# Mutating an antibody against a bacterial HMA domain

The target was a bacterial protein containing an HMA, or heavy-metal-associated, domain. The binder was an antibody Fv, with heavy and light chains each numbered sequentially.

Target sequence: MNDLTFAVSGLTCQGCVRSVTKAIQKSDPQAQVEVNLDEMKLKAQTQLSAAELQARIEAAGFSGHEIAV

Starting design: VH: QVHLVQSGSELKKPGASVKVSCKASGYSITGNLIKWVRQAPGQGLEWMGWIFSSTGFTAYAQGFTGRFVFSLDTSVDTAFLEISSLKTEDTGIYYCATVIYDPSPYSPSGDGYLDVWGRGTLVTVSS VL: QSVLTQPPSASGTPGQSVNISCSGSSSNIGSTNVYWYQQLPGTAPKLLIYRNNNRPSGVPDRFSGSKSDTSASLAISGLRSEDEADYYCATYDDDTDEELFGGGTKLTVL

Structure prediction before any mutation:
Amino acid sequence: MNDLTFAVSGLTCQGCVRSVTKAIQKSDPQAQVEVNLDEMKLKAQTQLSAAELQARIEAAGFSGHEIAV
Amino acid sequence: QVHLVQSGSELKKPGASVKVSCKASGYSITGNLIKWVRQAPGQGLEWMGWIFSSTGFTAYAQGFTGRFVFSLDTSVDTAFLEISSLKTEDTGIYYCATVIYDPSPYSPSGDGYLDVWGRGTLVTVSS
Amino acid sequence: QSVLTQPPSASGTPGQSVNISCSGSSSNIGSTNVYWYQQLPGTAPKLLIYRNNNRPSGVPDRFSGSKSDTSASLAISGLRSEDEADYYCATYDDDTDEELFGGGTKLTVL
Repeated sequence: MNDLTFAVSGLTCQGCVRSVTKAIQKSDPQAQVEVNLDEMKLKAQTQLSAAELQARIEAAGFSGHEIAV
Repeated sequence: QVHLVQSGSELKKPGASVKVSCKASGYSITGNLIKWVRQAPGQGLEWMGWIFSSTGFTAYAQGFTGRFVFSLDTSVDTAFLEISSLKTEDTGIYYCATVIYDPSPYSPSGDGYLDVWGRGTLVTVSS
Repeated sequence: QSVLTQPPSASGTPGQSVNISCSGSSSNIGSTNVYWYQQLPGTAPKLLIYRNNNRPSGVPDRFSGSKSDTSASLAISGLRSEDEADYYCATYDDDTDEELFGGGTKLTVL
């Protein structure tokens, strides 16, 4: 289980949090995802690696990179 | 340098099976995904699906949900595509590809995004 | 069925500019990132544009990407004979969770 934090662009309030969470949970059903829209940050507790999490974020229509918290 | 090294051409008869290998060189497949893409002769690219090494998550495009199986052997950094009950319509070049994200603090742009493709494996299915 | 539509061919003379279009839908180009691939004859595809308008290292700035609504465009300025290749747009579809490739555009440099 990894604790990952990503800076993510393209997040809006029109259900994009739900969309990206669903995409991540398709590849790791146990993933816990929190999105802070004001900070444009995504936090995940997941078995996915940073590279795999980035692929899910990208496939959901956003762009992101891992950041240190 | 990072490469995906694919196995050689295959000539098969209808009804046979084939297993294409895709070996990572210069990095570990662990923590990475592999996608598979088919190109029939004279045709465009078709996404077949992908496999995630950390969770084993595997998804196939709708046209590839039956006879096509992706697998990984992380001990030898190799992904596999197996095609059973081969048909002449399966003739084509099969590519493996990955994205390598390197969040190294030494990356000048912070964009460690690298798209890597194998050279392709020609599978010919002929009576 | 989701489809990305590209013109089957495009042409230009050396030094000219050309645009290659890619039409999709709200569930793909309208919602997700667009990628462009160059495929030289007899070779594997090579990433040319990622995340709509970004170039990987080593891709010259005469290649550029854009998108608007449900369409995307690859622009190539200062055409050279080595640009003669097949070009594919690609994106993910938000409804099916599948990657889609366009049918490809054969670029001829005259």

The site spanned target helix residues Lys26 and Ser27, a second helix around Glu52 and Glu58, neighbouring loops, and the strand from Ser63 to Glu66. All structures and binding effects here were computed, not measured, and may be mistaken.

## Round 1: heavy Y101T and light R51H

Heavy Y101T with light R51H was predicted to bind far worse than the starting design. Heavy Tyr101 in CDR-H3 had rested against target Ala51, Gln54 and His65, while light Arg51 in CDR-L2 formed a salt bridge with target Glu58. The variant could not be placed reliably, perhaps because both replacements were shorter.

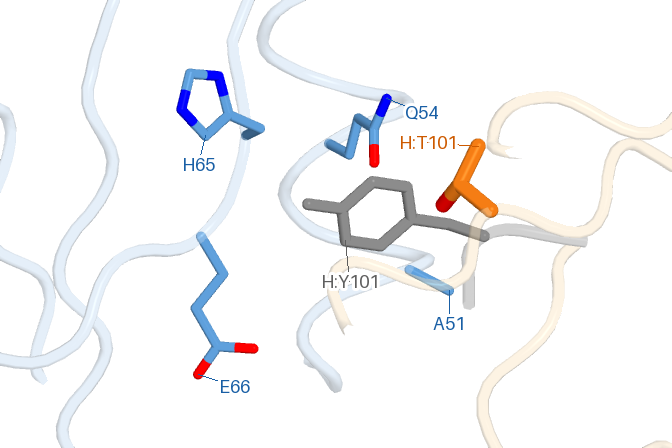
Heavy Y101T laid onto the earlier pose near target Ala51, Gln54 and His65, with the old side chain gray, the new orange and target residues blue. In every panel, a dashed line is a polar contact in that particular model; the text follows the consensus of the predictions, so the two can differ.

## Round 2: heavy S53G and T55S

Heavy S53G and T55S underperformed the start in silico. In CDR-H2, Ser53 had hydrogen-bonded to target Glu52, and Thr55 to the target Ser27 backbone while touching Asp28, Gln47 and Leu48. Losing a hydroxyl and a methyl may have loosened the loop, though the new pose was uncertain.

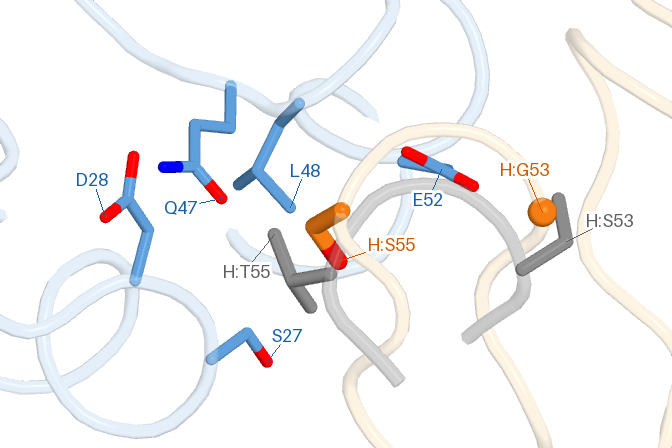
Heavy S53G and T55S near target Ser27, Asp28 and Glu52.

## Round 3: heavy G31R and T55S

Pairing heavy G31R with T55S made predicted binding much worse. Gly31 in CDR-H1 had made a backbone hydrogen bond to target Ser49, a close approach that might not accommodate arginine. No dependable pose emerged to check this.

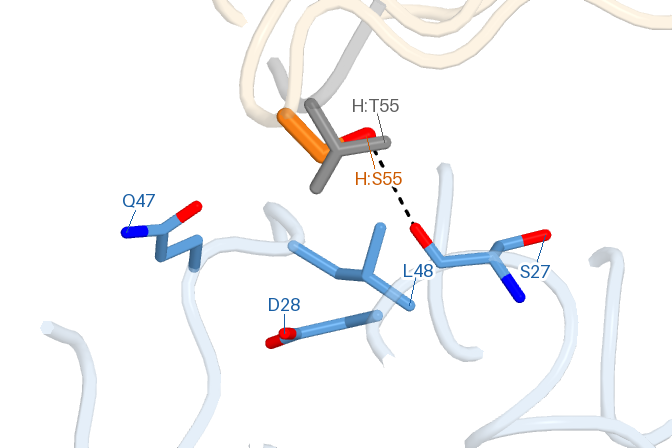
Heavy T55S beside target Ser27, Asp28, Gln47 and Leu48.

## Round 4: heavy G31D and light S31T

Heavy G31D plus light S31T also underperformed badly in silico. Light Ser31 had only grazed target Ala60 and Gly61, and the variant's placement was unclear. Both heavy Gly31 replacements added bulk, with opposite charges, which hinted at crowding, although neither was tested alone.

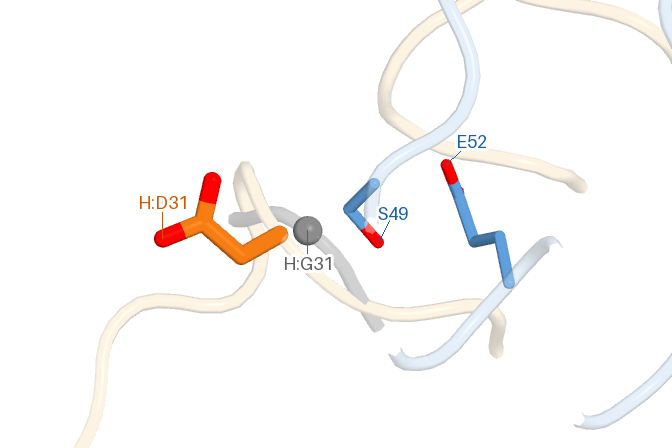
Heavy G31D near target Ser49 and Glu52.

## Round 5: heavy L114F and light T32I

Heavy L114F with light T32I was predicted to bind better and became the running best. Heavy position 114 had no consistent target contact either way. In CDR-L1, Ile32 lay against target Gly61 as threonine had, possibly suiting that exposed backbone with its nonpolar surface. Neighbouring light Asn33 traded contacts with target Gly61 and Phe62 for a hydrogen bond to Ser63.

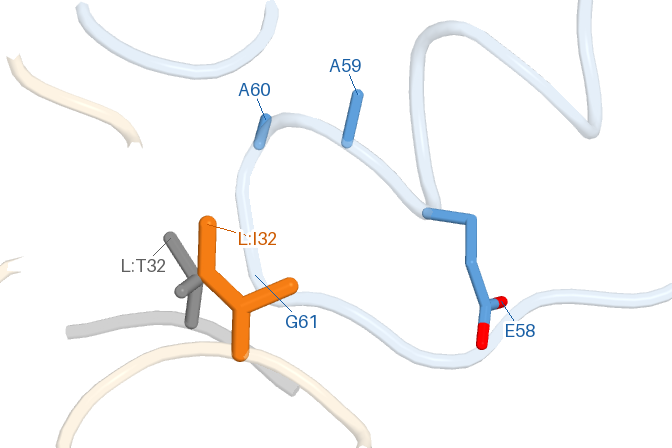
Light T32I beside target Ala59, Ala60 and Gly61.

## Round 6: heavy L33I and light R51Y

Heavy L33I and light R51Y performed about level with the running best in silico and were not kept. Heavy Ile33 touched target Ala55 as well as Glu52. Light Tyr51 gave up the salt bridge but hydrogen-bonded to target Gln54 and Glu58, retaining contacts with Ser63 and Gly64. Heavy Tyr113 gained a hydrogen bond to Glu58 as light Asn33 lost one, so gains and losses may have cancelled.

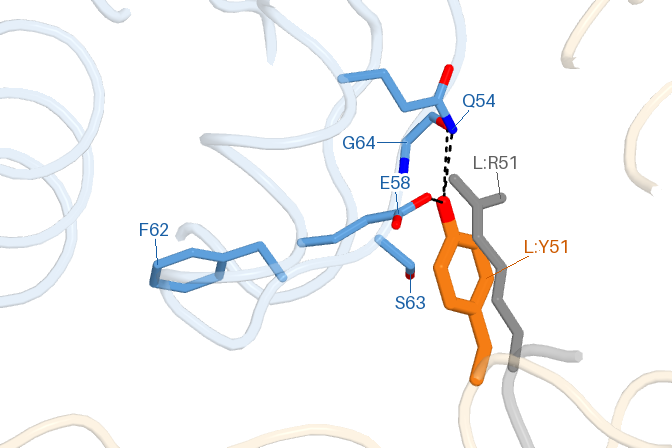
Light R51Y among target Gln54, Glu58, Ser63 and Gly64.

## Round 7: heavy S53P and T55Y

With heavy S53P and T55Y, predicted binding fell sharply, and no trustworthy pose remained. Proline lacks a backbone NH, which could have disrupted Ser53's bond to target Glu52. Tyrosine may have been too large for Thr55's niche beside target Asp28 and Gln47.

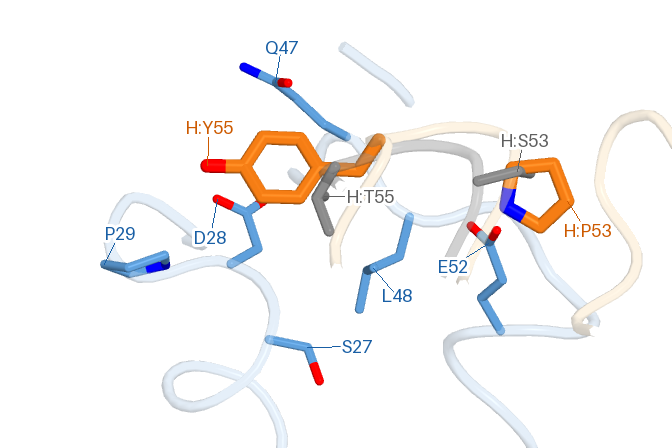
Heavy S53P and T55Y near target Asp28, Gln47 and Glu52.

## Round 8: heavy T55R and light R51K

Heavy T55R with light R51K fell far short of the running best in silico. Lysine preserved the charge that had faced target Glu58, but arginine replaced the compact threonine bonded to the target Ser27 backbone. The pose was too uncertain to show which mattered.

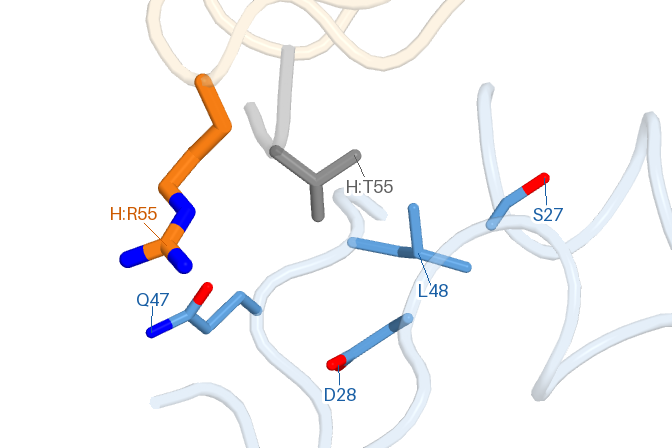
Heavy T55R laid onto the earlier pose near target Ser27, Asp28 and Gln47.

## Round 9: heavy N32S and F57Y

Heavy N32S and F57Y were predicted to bind far better, and both were carried forward. Asn32 had brushed target Ser49, Ala51 and Glu52, while serine brushed only Glu52. Tyr57 in CDR-H2 covered target Lys26 and Ser27 just as phenylalanine had. Its hydroxyl might suit that polar surface, but the contacts did not explain so large a gain.

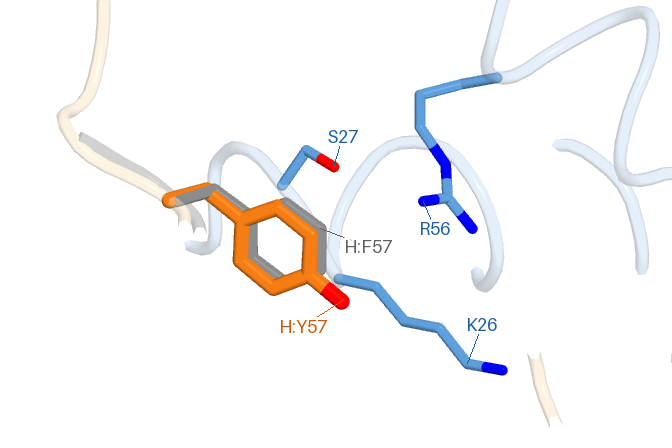
Heavy F57Y beside target Lys26 and Ser27.

## Round 10: heavy Y101S and light R51K

Heavy Y101S plus light R51K underperformed the new running best by a wide margin in silico. Ser101 kept contact with target Ala51 and gained a hydrogen bond to Gln54, but lost Ala50. Lys51 kept its bonds to target Glu58 and Gly64 but no longer leaned on Ser63. Preserved charge apparently could not make up for reduced packing.

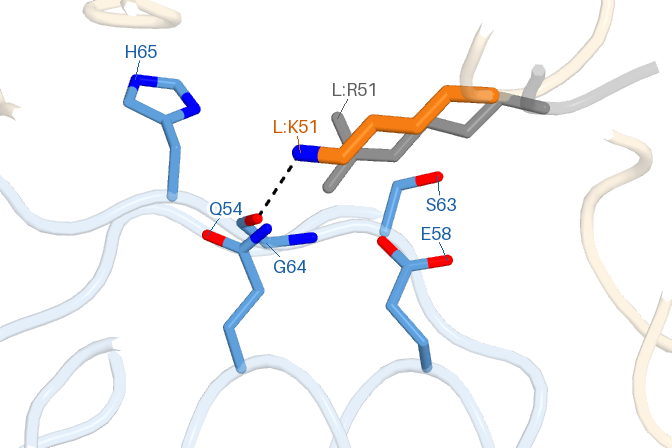
Light R51K near target Glu58, Ser63 and Gly64.

## Round 11: heavy S53G and S54N

Heavy S53G with S54N was predicted to bind much worse. Both serines had bonded to target Glu52 through their backbones, and Ser54 also through its hydroxyl. A more flexible loop with a longer side chain may have disturbed this arrangement, but the variant's pose was unresolved.

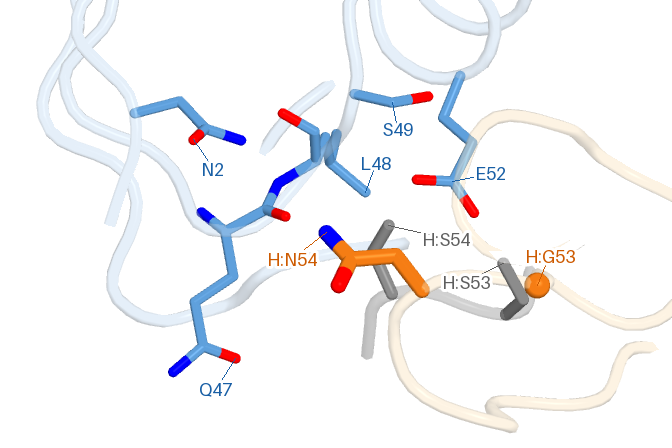
Heavy S53G and S54N laid onto the earlier pose near target Ser49 and Glu52.

## Round 12: heavy V99I and light Y92H

Heavy V99I and light Y92H outperformed the running best in silico and replaced it. In CDR-H3, Ile99 extended valine's glancing contact with target Ala51 to Gln54 and Ala55, perhaps filling a little space. His92 in CDR-L3 kept a ring against target Ala59, while heavy Leu33 eased away from Glu52. Neither mutation could be credited alone.

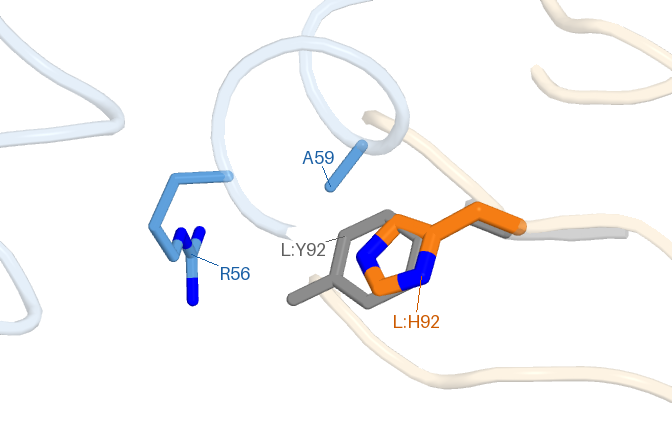
Light Y92H near target Arg56 and Ala59.

## Round 13: heavy S54N and light R51G

Predicted binding dropped steeply with heavy S54N and light R51G. Asn54 still touched target Glu52 but made neither of serine's hydrogen bonds. Gly51 lost arginine's contacts with target Glu58, Ser63 and Gly64. The antibody shifted, plausibly because two anchors had weakened together.

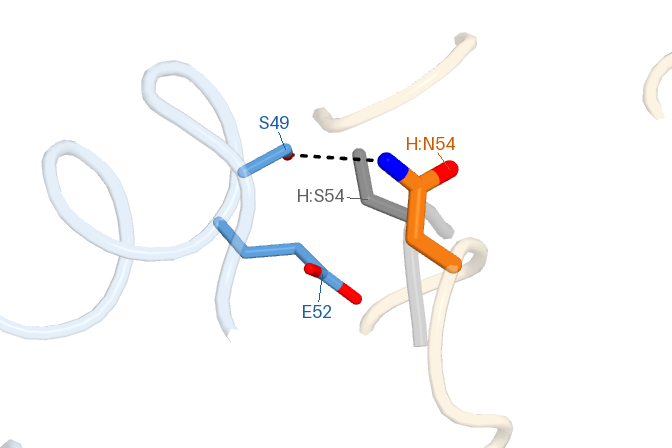
Heavy S54N near target Ser49 and Glu52, with the old binder laid onto the new pose.

## Round 14: heavy L33S and Y113N

Heavy L33S with Y113N underperformed heavily in silico. Leu33 had only skimmed target Glu52 and Ala55, but Tyr113 in CDR-H3 had nestled against target Phe6, Ala51, Gln54 and His65. Neither smaller, polar replacement held a steady contact, suggesting that bulk mattered here. The pose moved, and heavy Phe52 and Tyr57 lost some packing too.

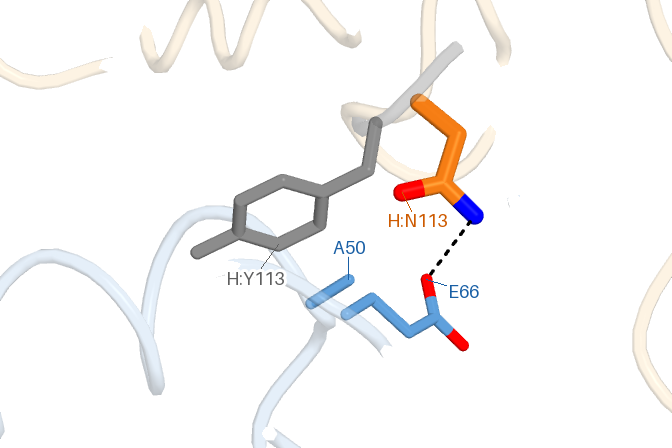
Heavy Y113N with target Ala50 and Glu66, the old binder laid onto the new pose.

## Round 15: heavy F52L and S54A

Heavy F52L and S54A were predicted to bind far worse. Phe52 in CDR-H2 had spanned target Ser27, Leu48, Glu52 and Arg56, whereas leucine reached only Glu52. Ala54 kept the backbone bond to Glu52 but lacked the hydroxyl for the second. Either loss could have contributed.

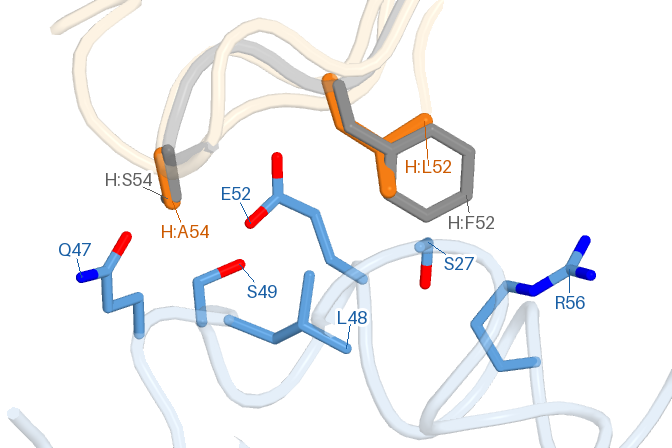
Heavy F52L and S54A among target Ser27, Leu48, Glu52 and Arg56.

## The resulting design

The round 12 design was the overall best, predicted to bind far better than the start, with a confidently modelled interface. It carried heavy N32S, F57Y, V99I and L114F, and light T32I and Y92H.

Final design: VH: QVHLVQSGSELKKPGASVKVSCKASGYSITGSLIKWVRQAPGQGLEWMGWIFSSTGYTAYAQGFTGRFVFSLDTSVDTAFLEISSLKTEDTGIYYCATIIYDPSPYSPSGDGYFDVWGRGTLVTVSS VL: QSVLTQPPSASGTPGQSVNISCSGSSSNIGSINVYWYQQLPGTAPKLLIYRNNNRPSGVPDRFSGSKSDTSASLAISGLRSEDEADYYCATHDDDTDEELFGGGTKLTVL

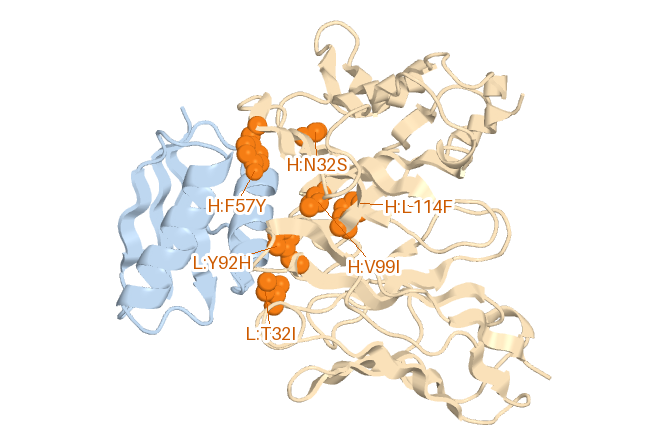
The final complex, with the target pale blue, the binder pale orange and mutated side chains as orange spheres.

## What this target wants

Because mutations came in pairs, the preference at any single position remains an inference. On the heavy chain, the predictions favored small residues around target Ser49, Glu52 and Ser27: Gly31, Ser53, Ser54 and Thr55, hydrogen-bonding through backbone or hydroxyl. They also favored aromatic rings, with Phe52 between the helices, Tyr57 over target Lys26, and Tyr101 and Tyr113 toward the strand.

On the light chain, they favored hydrogen-bonding partners for target Glu58: Asn33, Tyr35 and Arg51. Tyrosine at 51 was tolerated alongside heavy L33I, so reach and hydrogen bonding may matter more than charge. Light Asp97, never varied, paired with target Lys26 and Arg56.

The predicted gains came from conservative pairs that largely preserved existing contacts. The predictions argued against enlarging heavy Gly31, altering heavy positions 53 to 55, or shrinking heavy Phe52, Tyr101 and Tyr113.